Q: The target is a sugar 3,4-ketoisomerase QdtA cupin domain-containing protein from an Actinomycetota bacterium: MTDSKSAMPSWARVITEADGLLGVSEFTDMPFVPQRFFWLSAIKGDAIRADHAHRTCHQMLICLAGSLTATITDIDRNVVEHTMSVGTTIHLAPQNWLELSAFSKDAVLGVLASEPYDQSEYITERSEFFGLAS

The starting design is a 90-residue minibinder: SLLNINVFLEPFDEEEEEEDEEDGDYLLIVDIEFNPEGYDFDEMAKESQEQIDEIAKGLNKKQRKEVYIAADFFLALLAYLKRKREEEQQ

The two are predicted to dock like this:
Amino acid sequence: MTDSKSAMPSWARVITEADGLLGVSEFTDMPFVPQRFFWLSAIKGDAIRADHAHRTCHQMLICLAGSLTATITDIDRNVVEHTMSVGTTIHLAPQNWLELSAFSKDAVLGVLASEPYDQSEYITERSEFFGLAS
Amino acid sequence: SLLNINVFLEPFDEEEEEEDEEDGDYLLIVDIEFNPEGYDFDEMAKESQEQIDEIAKGLNKKQRKEVYIAADFFLALLAYLKRKREEEQQ
Repeated sequence: MTDSKSAMPSWARVITEADGLLGVSEFTDMPFVPQRFFWLSAIKGDAIRADHAHRTCHQMLICLAGSLTATITDIDRNVVEHTMSVGTTIHLAPQNWLELSAFSKDAVLGVLASEPYDQSEYITERSEFFGLAS
Repeated sequence: SLLNINVFLEPFDEEEEEEDEEDGDYLLIVDIEFNPEGYDFDEMAKESQEQIDEIAKGLNKKQRKEVYIAADFFLALLAYLKRKREEEQQ
């Protein structure tokens, strides 16, 4: 009971509470209807997770506990690095390469996805991913 | 069932590090697939909580905390989706 309040991002519950501002906006502005929610916890700080892109699937990354780094590379090789802490939310549009790293010991990352799991829409080879650019 | 919940717990063995086992390396993934159309979100929330409680029985204290953090977020998501459907039906 007492821990669930601190673990739930304020933006996720603002829709029900009134004054949250950021969380309400992100839910009301969600660009897709989610059909899948998964989460992961990683213990080893030097681990790299994800390391792929999606052809069609939209994802919303939500840091639910701790901290981690999300590194996003587009097909033109522009790289943006995001430090995520509790409540940080990133819309990962299709055709963006995601790497997850620098997990704190208590990190929990939630992910909402627009499609059920489908391996065929994953891009796991960087050469294929960058080949999408003309 | 209104939900398809899969749990993946992968041990750290591939790296062969012999660290403290309670803080031991693992990857825990809980994956919930659901259909937001045509389902009763209240029943979905109840079913998800029942399945998550059952999953938690097989987890250690740290893993259970992590699972319940994510479960609470999912319940909040279902509440949001329910309200959005009601607004669109008016």

Where does it sit?

A: Its strand 2 pairs with the target backbone at Q35, F37, W39 and S41, while helix 3 covers a hydrophobic patch that includes target F27, F37, L64 and L112. All structures and mutation effects here come from computational prediction, not measurement. Each candidate is compared with the parent, the best binder so far, and its mutations carry forward only if it improves on that parent.

Q: What does E15Q+L77E do? Binder E15 in helix 1 has no steady contact, and L77 in helix 3 rests against target F27, P34 and L112.

A: The pair is predicted to be deleterious. Binder Q15 stays out of contact, and E77 loses target P34. A charge probably suits this greasy patch poorly, although the two mutations are not separated.

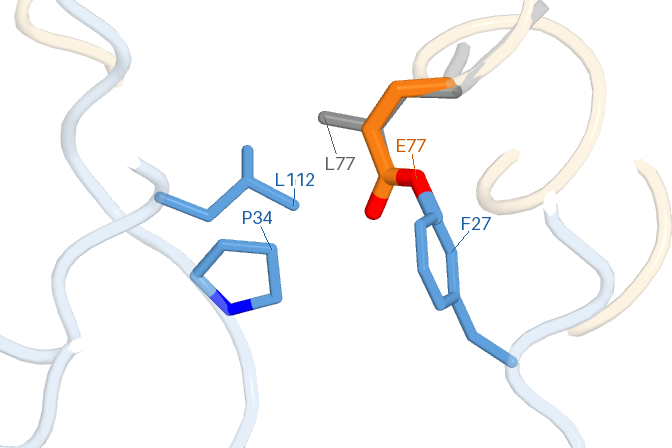
L77E beside target F27, P34 and L112, with the old side chain gray, the new one orange and target residues blue. Dashes in these pictures mark polar contacts in a single prediction; the text goes by what most predictions agree on, which may be fewer bonds.

Q: And I32V+P36W? Binder I32 pairs with the backbone of target F37, and loop residue P36 touches target V33.

A: The predicted effect is negative. Both contacts survive, but binder V67 loses target W39 and binder A70 loses target F37, suggesting that helix 3 sits less snugly.

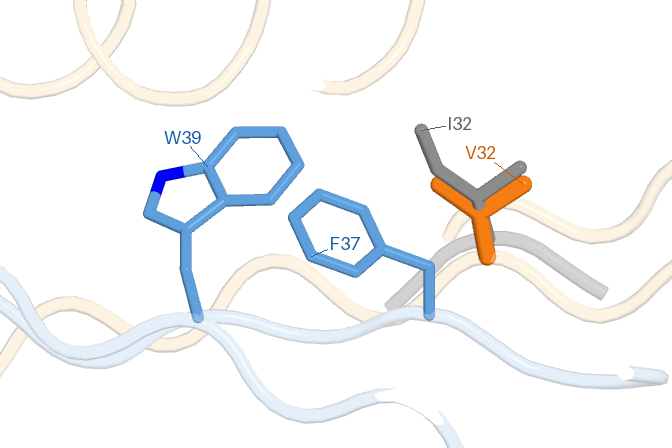
I32V with target F37 and W39.

Q: How about D25N+L27I+A76L? Binder D25, in a loop, touches target K44, and L27, on strand 2, touches target R49. Binder A76 in helix 3 has no regular partner.

A: This is expected to reduce affinity. N25 loses target K44, while I27 adds target I43 and L76 reaches target S25. The lost loop contact may matter, but the cause is unclear.

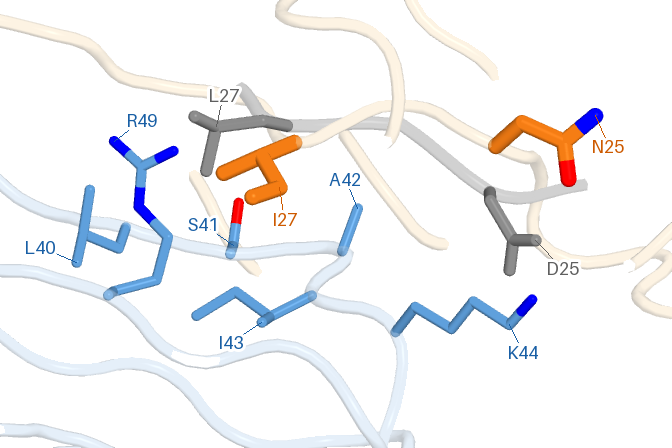
L27I and D25N near target I43, K44 and R49.

Q: What about E33K+K62R? On strand 2, E33 lies against target R36 and P116 and hydrogen-bonds to target Y117's backbone. In helix 3, K62 grazes target K105.

A: They are predicted to diminish binding. R62 gains a hydrogen bond to target K105's backbone, but binder K33 retains only glancing contacts, perhaps because target R36 repels it.

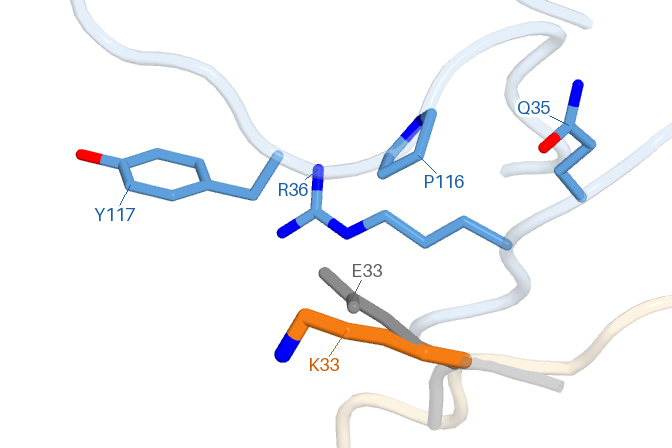
E33K with target Q35, R36, P116 and Y117.

Q: How does I32V+E33D+E66K fare? Besides those two strand positions, it changes helix 3's E66, which hydrogen-bonds to target S41 and touches target V108.

A: The predicted effect is strongly negative. V32 stays paired, and D33 forms a salt bridge with target R36 but loses target P116 and Y117. K66 hydrogen-bonds to target K105's backbone instead of target S41. The new bonds may not repay those losses.

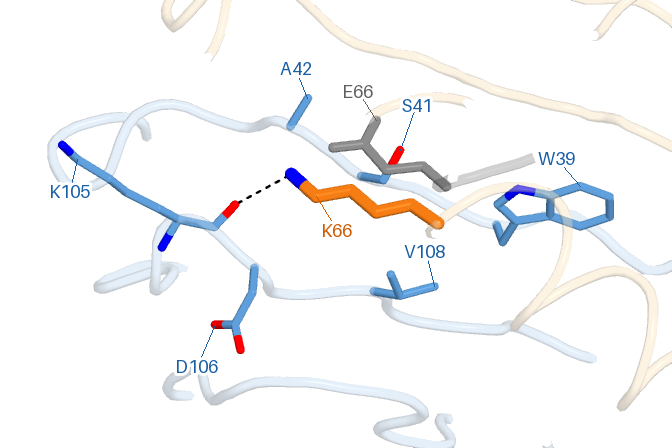
E66K among target S41, K105, D106 and V108.

Q: What happens with F12Y+I69L+L77V? Binder loop residue F12 touches target K44, helix 3's I69 meets target L64, and binder L77 sits on the hydrophobic patch.

A: This candidate is predicted to be beneficial and becomes the parent. Y12 hydrogen-bonds to the target backbone at A42, I43 and K44. L69 meets target L21 and W39, and V77 meets target F27, M30 and L112. Tyrosine's hydroxyl plausibly anchors the loop while valine keeps the patch nonpolar, though no single mutation can be credited.

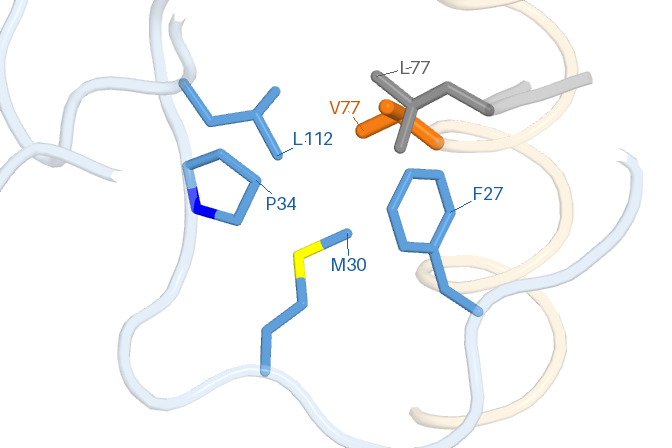
L77V with target F27, M30, P34 and L112.

Q: And L28A+E33D+Y80L? Binder L28 pairs with target S41, and E33 now also forms a salt bridge with target R36. Helix 3's Y80 covers target F27 through M30, hydrogen-bonding to the latter's backbone.

A: Affinity is expected to be sharply reduced. The pairing and salt bridge persist, but the binder shifts. D33 loses target Y117, and L80 touches only target V24 and F27. Losing tyrosine's reach and hydroxyl may loosen the helix.

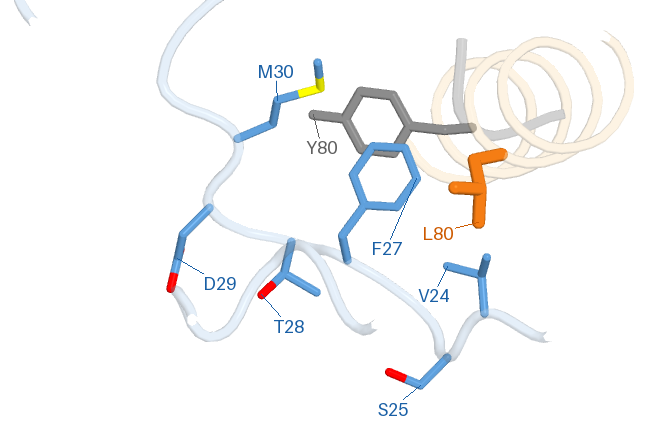
Y80L beside target V24, F27 and M30.

Q: What of V67T+A76S, both in helix 3? In this parent, V67 lacks a steady contact and A76 touches target V24 and F27.

A: The pair is predicted to boost binding and carries forward. T67 meets target W39, while S76 only brushes target S25 and F27. Binder I29 also gains target L40. A subtle reseating is possible, but the contacts give no clear explanation.

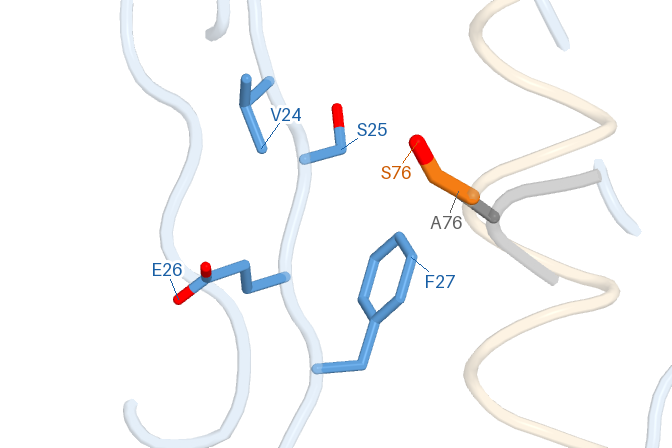
A76S with target V24, S25, E26 and F27.

Q: How about E33Q+E66Y+R85Q? Binder E33 contacts target R36, P116 and Y117, E66 bonds to target S41, and helix 3's R85 has no lasting contact.

A: This is predicted to be neutral, so the parent stays. Q33 preserves those contacts, Q85 remains free, and Y66 lies against target S41, D106 and V108 without the hydrogen bond. Neither glutamate's charge appears essential.

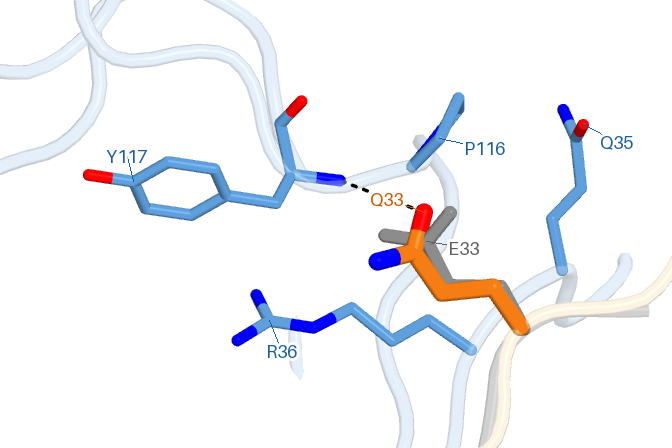
E33Q near target R36, P116 and Y117.

Q: What does E16R+L28Y+A70E do? Helix 1's E16 forms a salt bridge with target K44, binder L28 pairs with target S41, and helix 3's A70 nestles against target F37 and W39.

A: It is predicted to be highly deleterious. Y28 stays paired, but R16 loses the bridge. E70 meets target W39, L64 and V108, while binder F73 loses target S25 and F27. A larger, charged residue probably disrupts this hydrophobic seam, and the charge reversal may contribute.

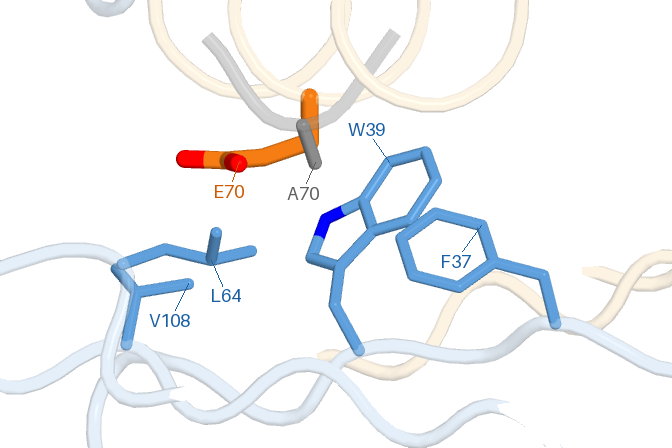
A70E among target F37, W39, L64 and V108.

Q: And G24R+E33V+E66R? Binder loop residue G24 skims target A42, while E33 and E66 still hydrogen-bond to target Y117 and S41, respectively.

A: This set is expected to enhance affinity and becomes the parent. R24 has no steady partner, V33 touches target P116, and R66 bonds to target K105's backbone. Binder Q63 takes over target S41, and binder E15 forms a salt bridge with target K44. Valine's preference for strands and the added polar links may both help.

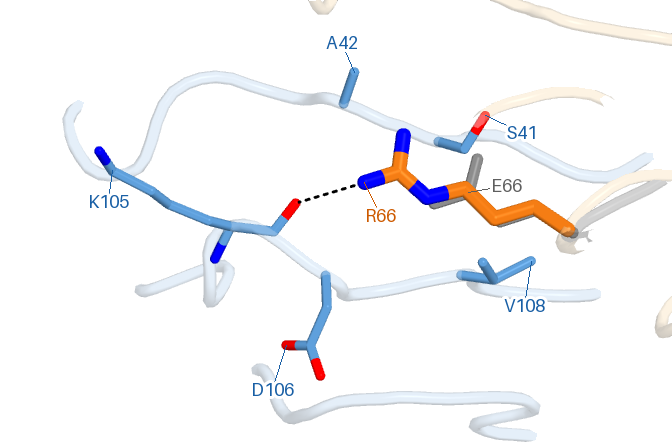
E66R with target S41, K105, D106 and V108.

Q: How does L28N+I29M+R66A fare? On strand 2, L28 pairs with target S41 and I29 touches target L40. Binder R66 contacts target K105 and V108.

A: The predicted effect is severely negative. The binder can no longer be placed reliably, so its contacts are unknown. Weakening the strand while removing arginine's hydrogen bond is one possible cause.

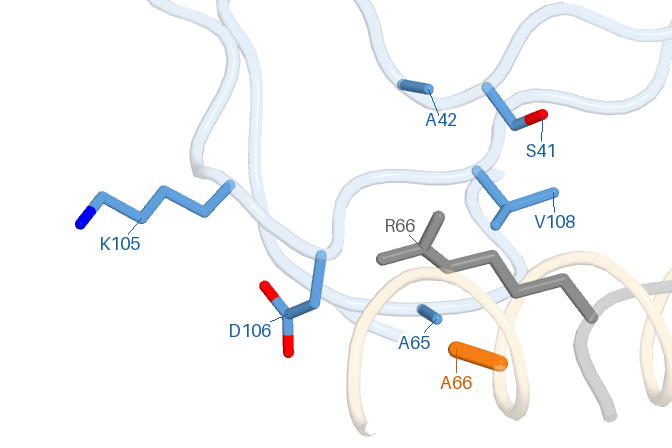
R66A near target S41, K105 and V108.

Q: What about E15D+R66A+T67V? Alongside that same arginine, it changes binder E15, bridged to target K44, and T67, against target W39.

A: This is predicted to diminish binding. V67 keeps target W39, but D15 loses the bridge, A66 makes only faint contacts, and binder Q63 loses its bond to target S41. The shorter side chains probably cannot reach their partners.

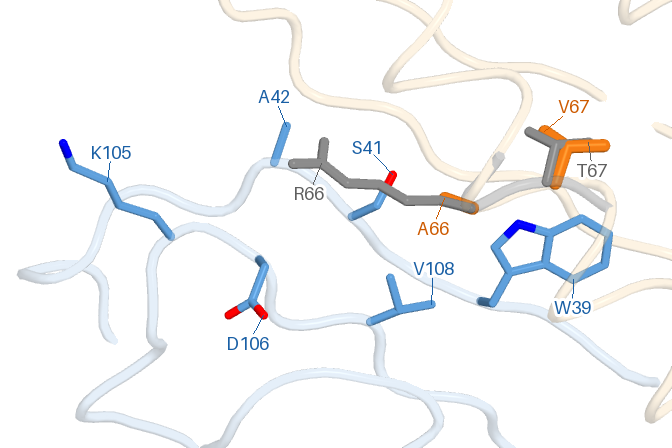
R66A and T67V with target W39, S41, K105 and V108.

Q: And Q63E+F73Y+Y80W, all in helix 3? Q63 bonds to target S41, F73 sits among target S25, F27, F37, M60, I62 and L64, and Y80 bonds to target M30's backbone.

A: Together they are expected to reduce affinity. E63 keeps its bond, but Y73 retains only target F37, I62 and L64, and W80 touches target M30 without bonding. The largely nonpolar pocket may disfavor a hydroxyl at binder position 73.

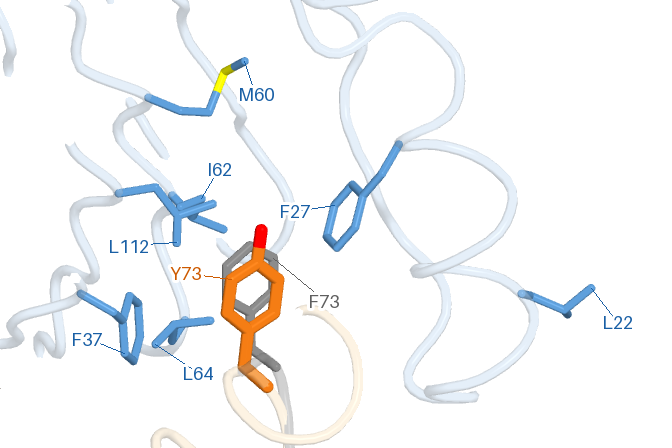
F73Y among target F27, F37, M60, I62 and L64.

Q: What happens with F34N+Y80M? Strand 2's F34 pairs with target Q35 and touches target P34 and R36, while binder Y80 covers target F27, T28 and M30.

A: The pair is predicted to diminish binding greatly, and no dependable bound arrangement emerges. Removing both aromatic rings may strip support from strand and helix together.

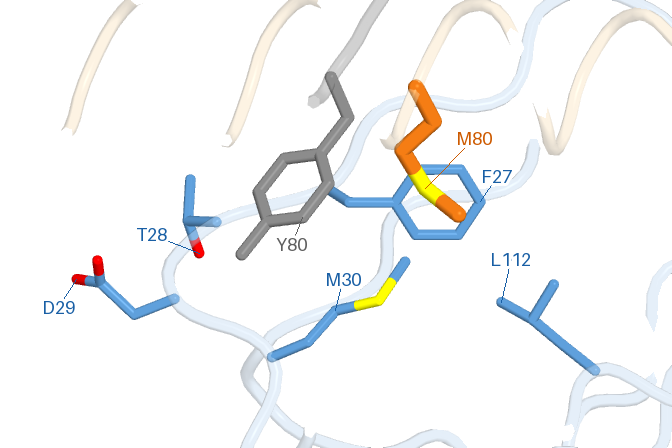
Y80M laid onto the parent's pose, beside target F27, T28, D29 and M30.

Q: How about Y12D+I32L+L69M? Binder Y12 bonds to target A42's backbone, I32 lies against target F37 and W39, and L69 touches target L22 and L64.

A: It is predicted to be strongly deleterious, with a placement too uncertain to show contacts. Losing the tyrosine anchor or reshaping the hydrophobic fit could be responsible.

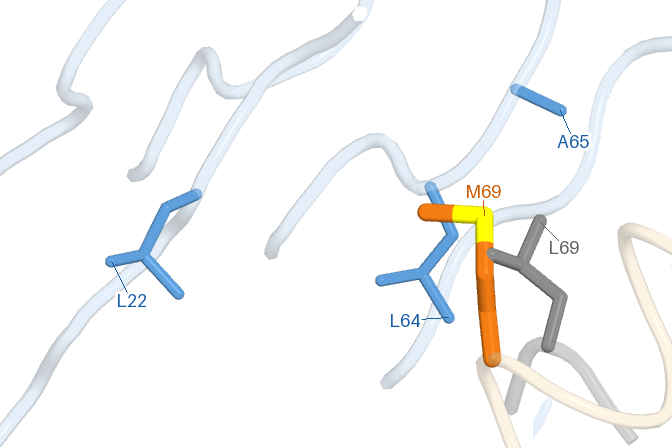
L69M with target L22, L64 and A65.

Q: And Q63S+R66Y+F74W? Binder Q63 and R66 bond to target S41 and K105, respectively, and helix 3's F74 touches target F37.

A: The predicted effect is negative. W74 keeps target F37, but S63 loses contact and Y66 merely rests against target S41, D106 and V108. Since Y66 also appears in a neutral candidate, the lost hydrogen bonds seem a likelier cause than its ring.

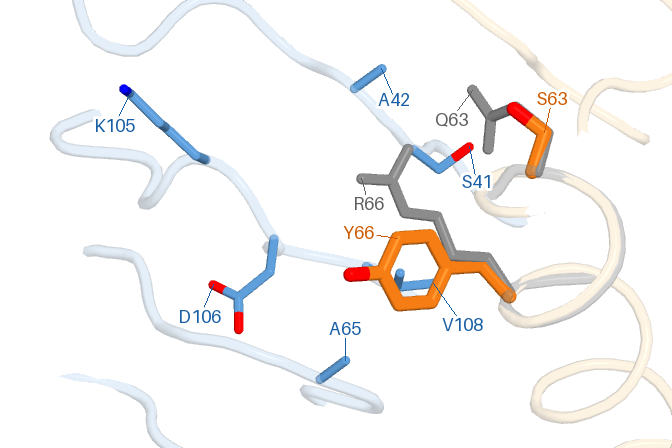
R66Y and Q63S near target S41, K105, D106 and V108.

Q: Which design comes out best overall?

A: The one carrying F12Y+G24R+E33V+E66R+V67T+I69L+A76S+L77V, which together are expected to enhance affinity greatly over the start: SLLNINVFLEPYDEEEEEEDEEDRDYLLIVDIVFNPEGYDFDEMAKESQEQIDEIAKGLNKKQRKRTYLAADFFLSVLAYLKRKREEEQQ

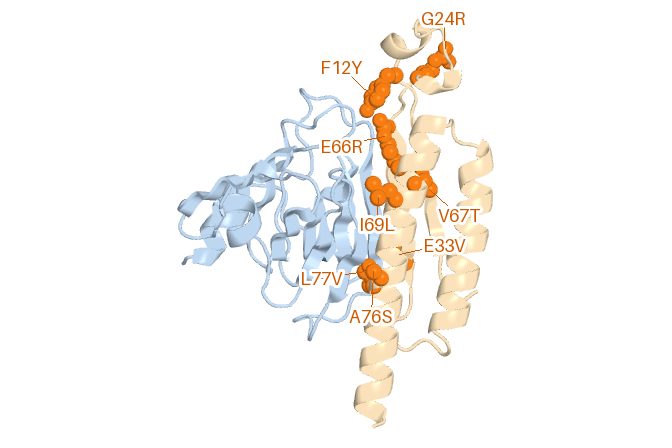
The final complex, with the target pale blue, the binder pale orange and side chains changed from the start as orange spheres.

Q: What does this target want from a binder?

A: The predictions favor a strand paired with the target backbone from Q35 to S41, using binder L28, V30, I32 and F34. Beside it they favor a helix fitted to the hydrophobic patch, with phenylalanine at binder position 73, a small residue at 70, and aliphatic ones at 69 and 77.

Around that core, they favor side chains that reach polar partners: binder Y12, R66 and Y80 for the target backbone, Q63 for target S41, and E15 for target K44. Binder position 33 needs no charge and accepts valine.

They disfavor candidates with glutamate at binder position 70 or 77, lysine or aspartate at 33, alanine at 66, or replacements for L28, I32 or Y80. Because every candidate combines mutations, each of these preferences remains an inference.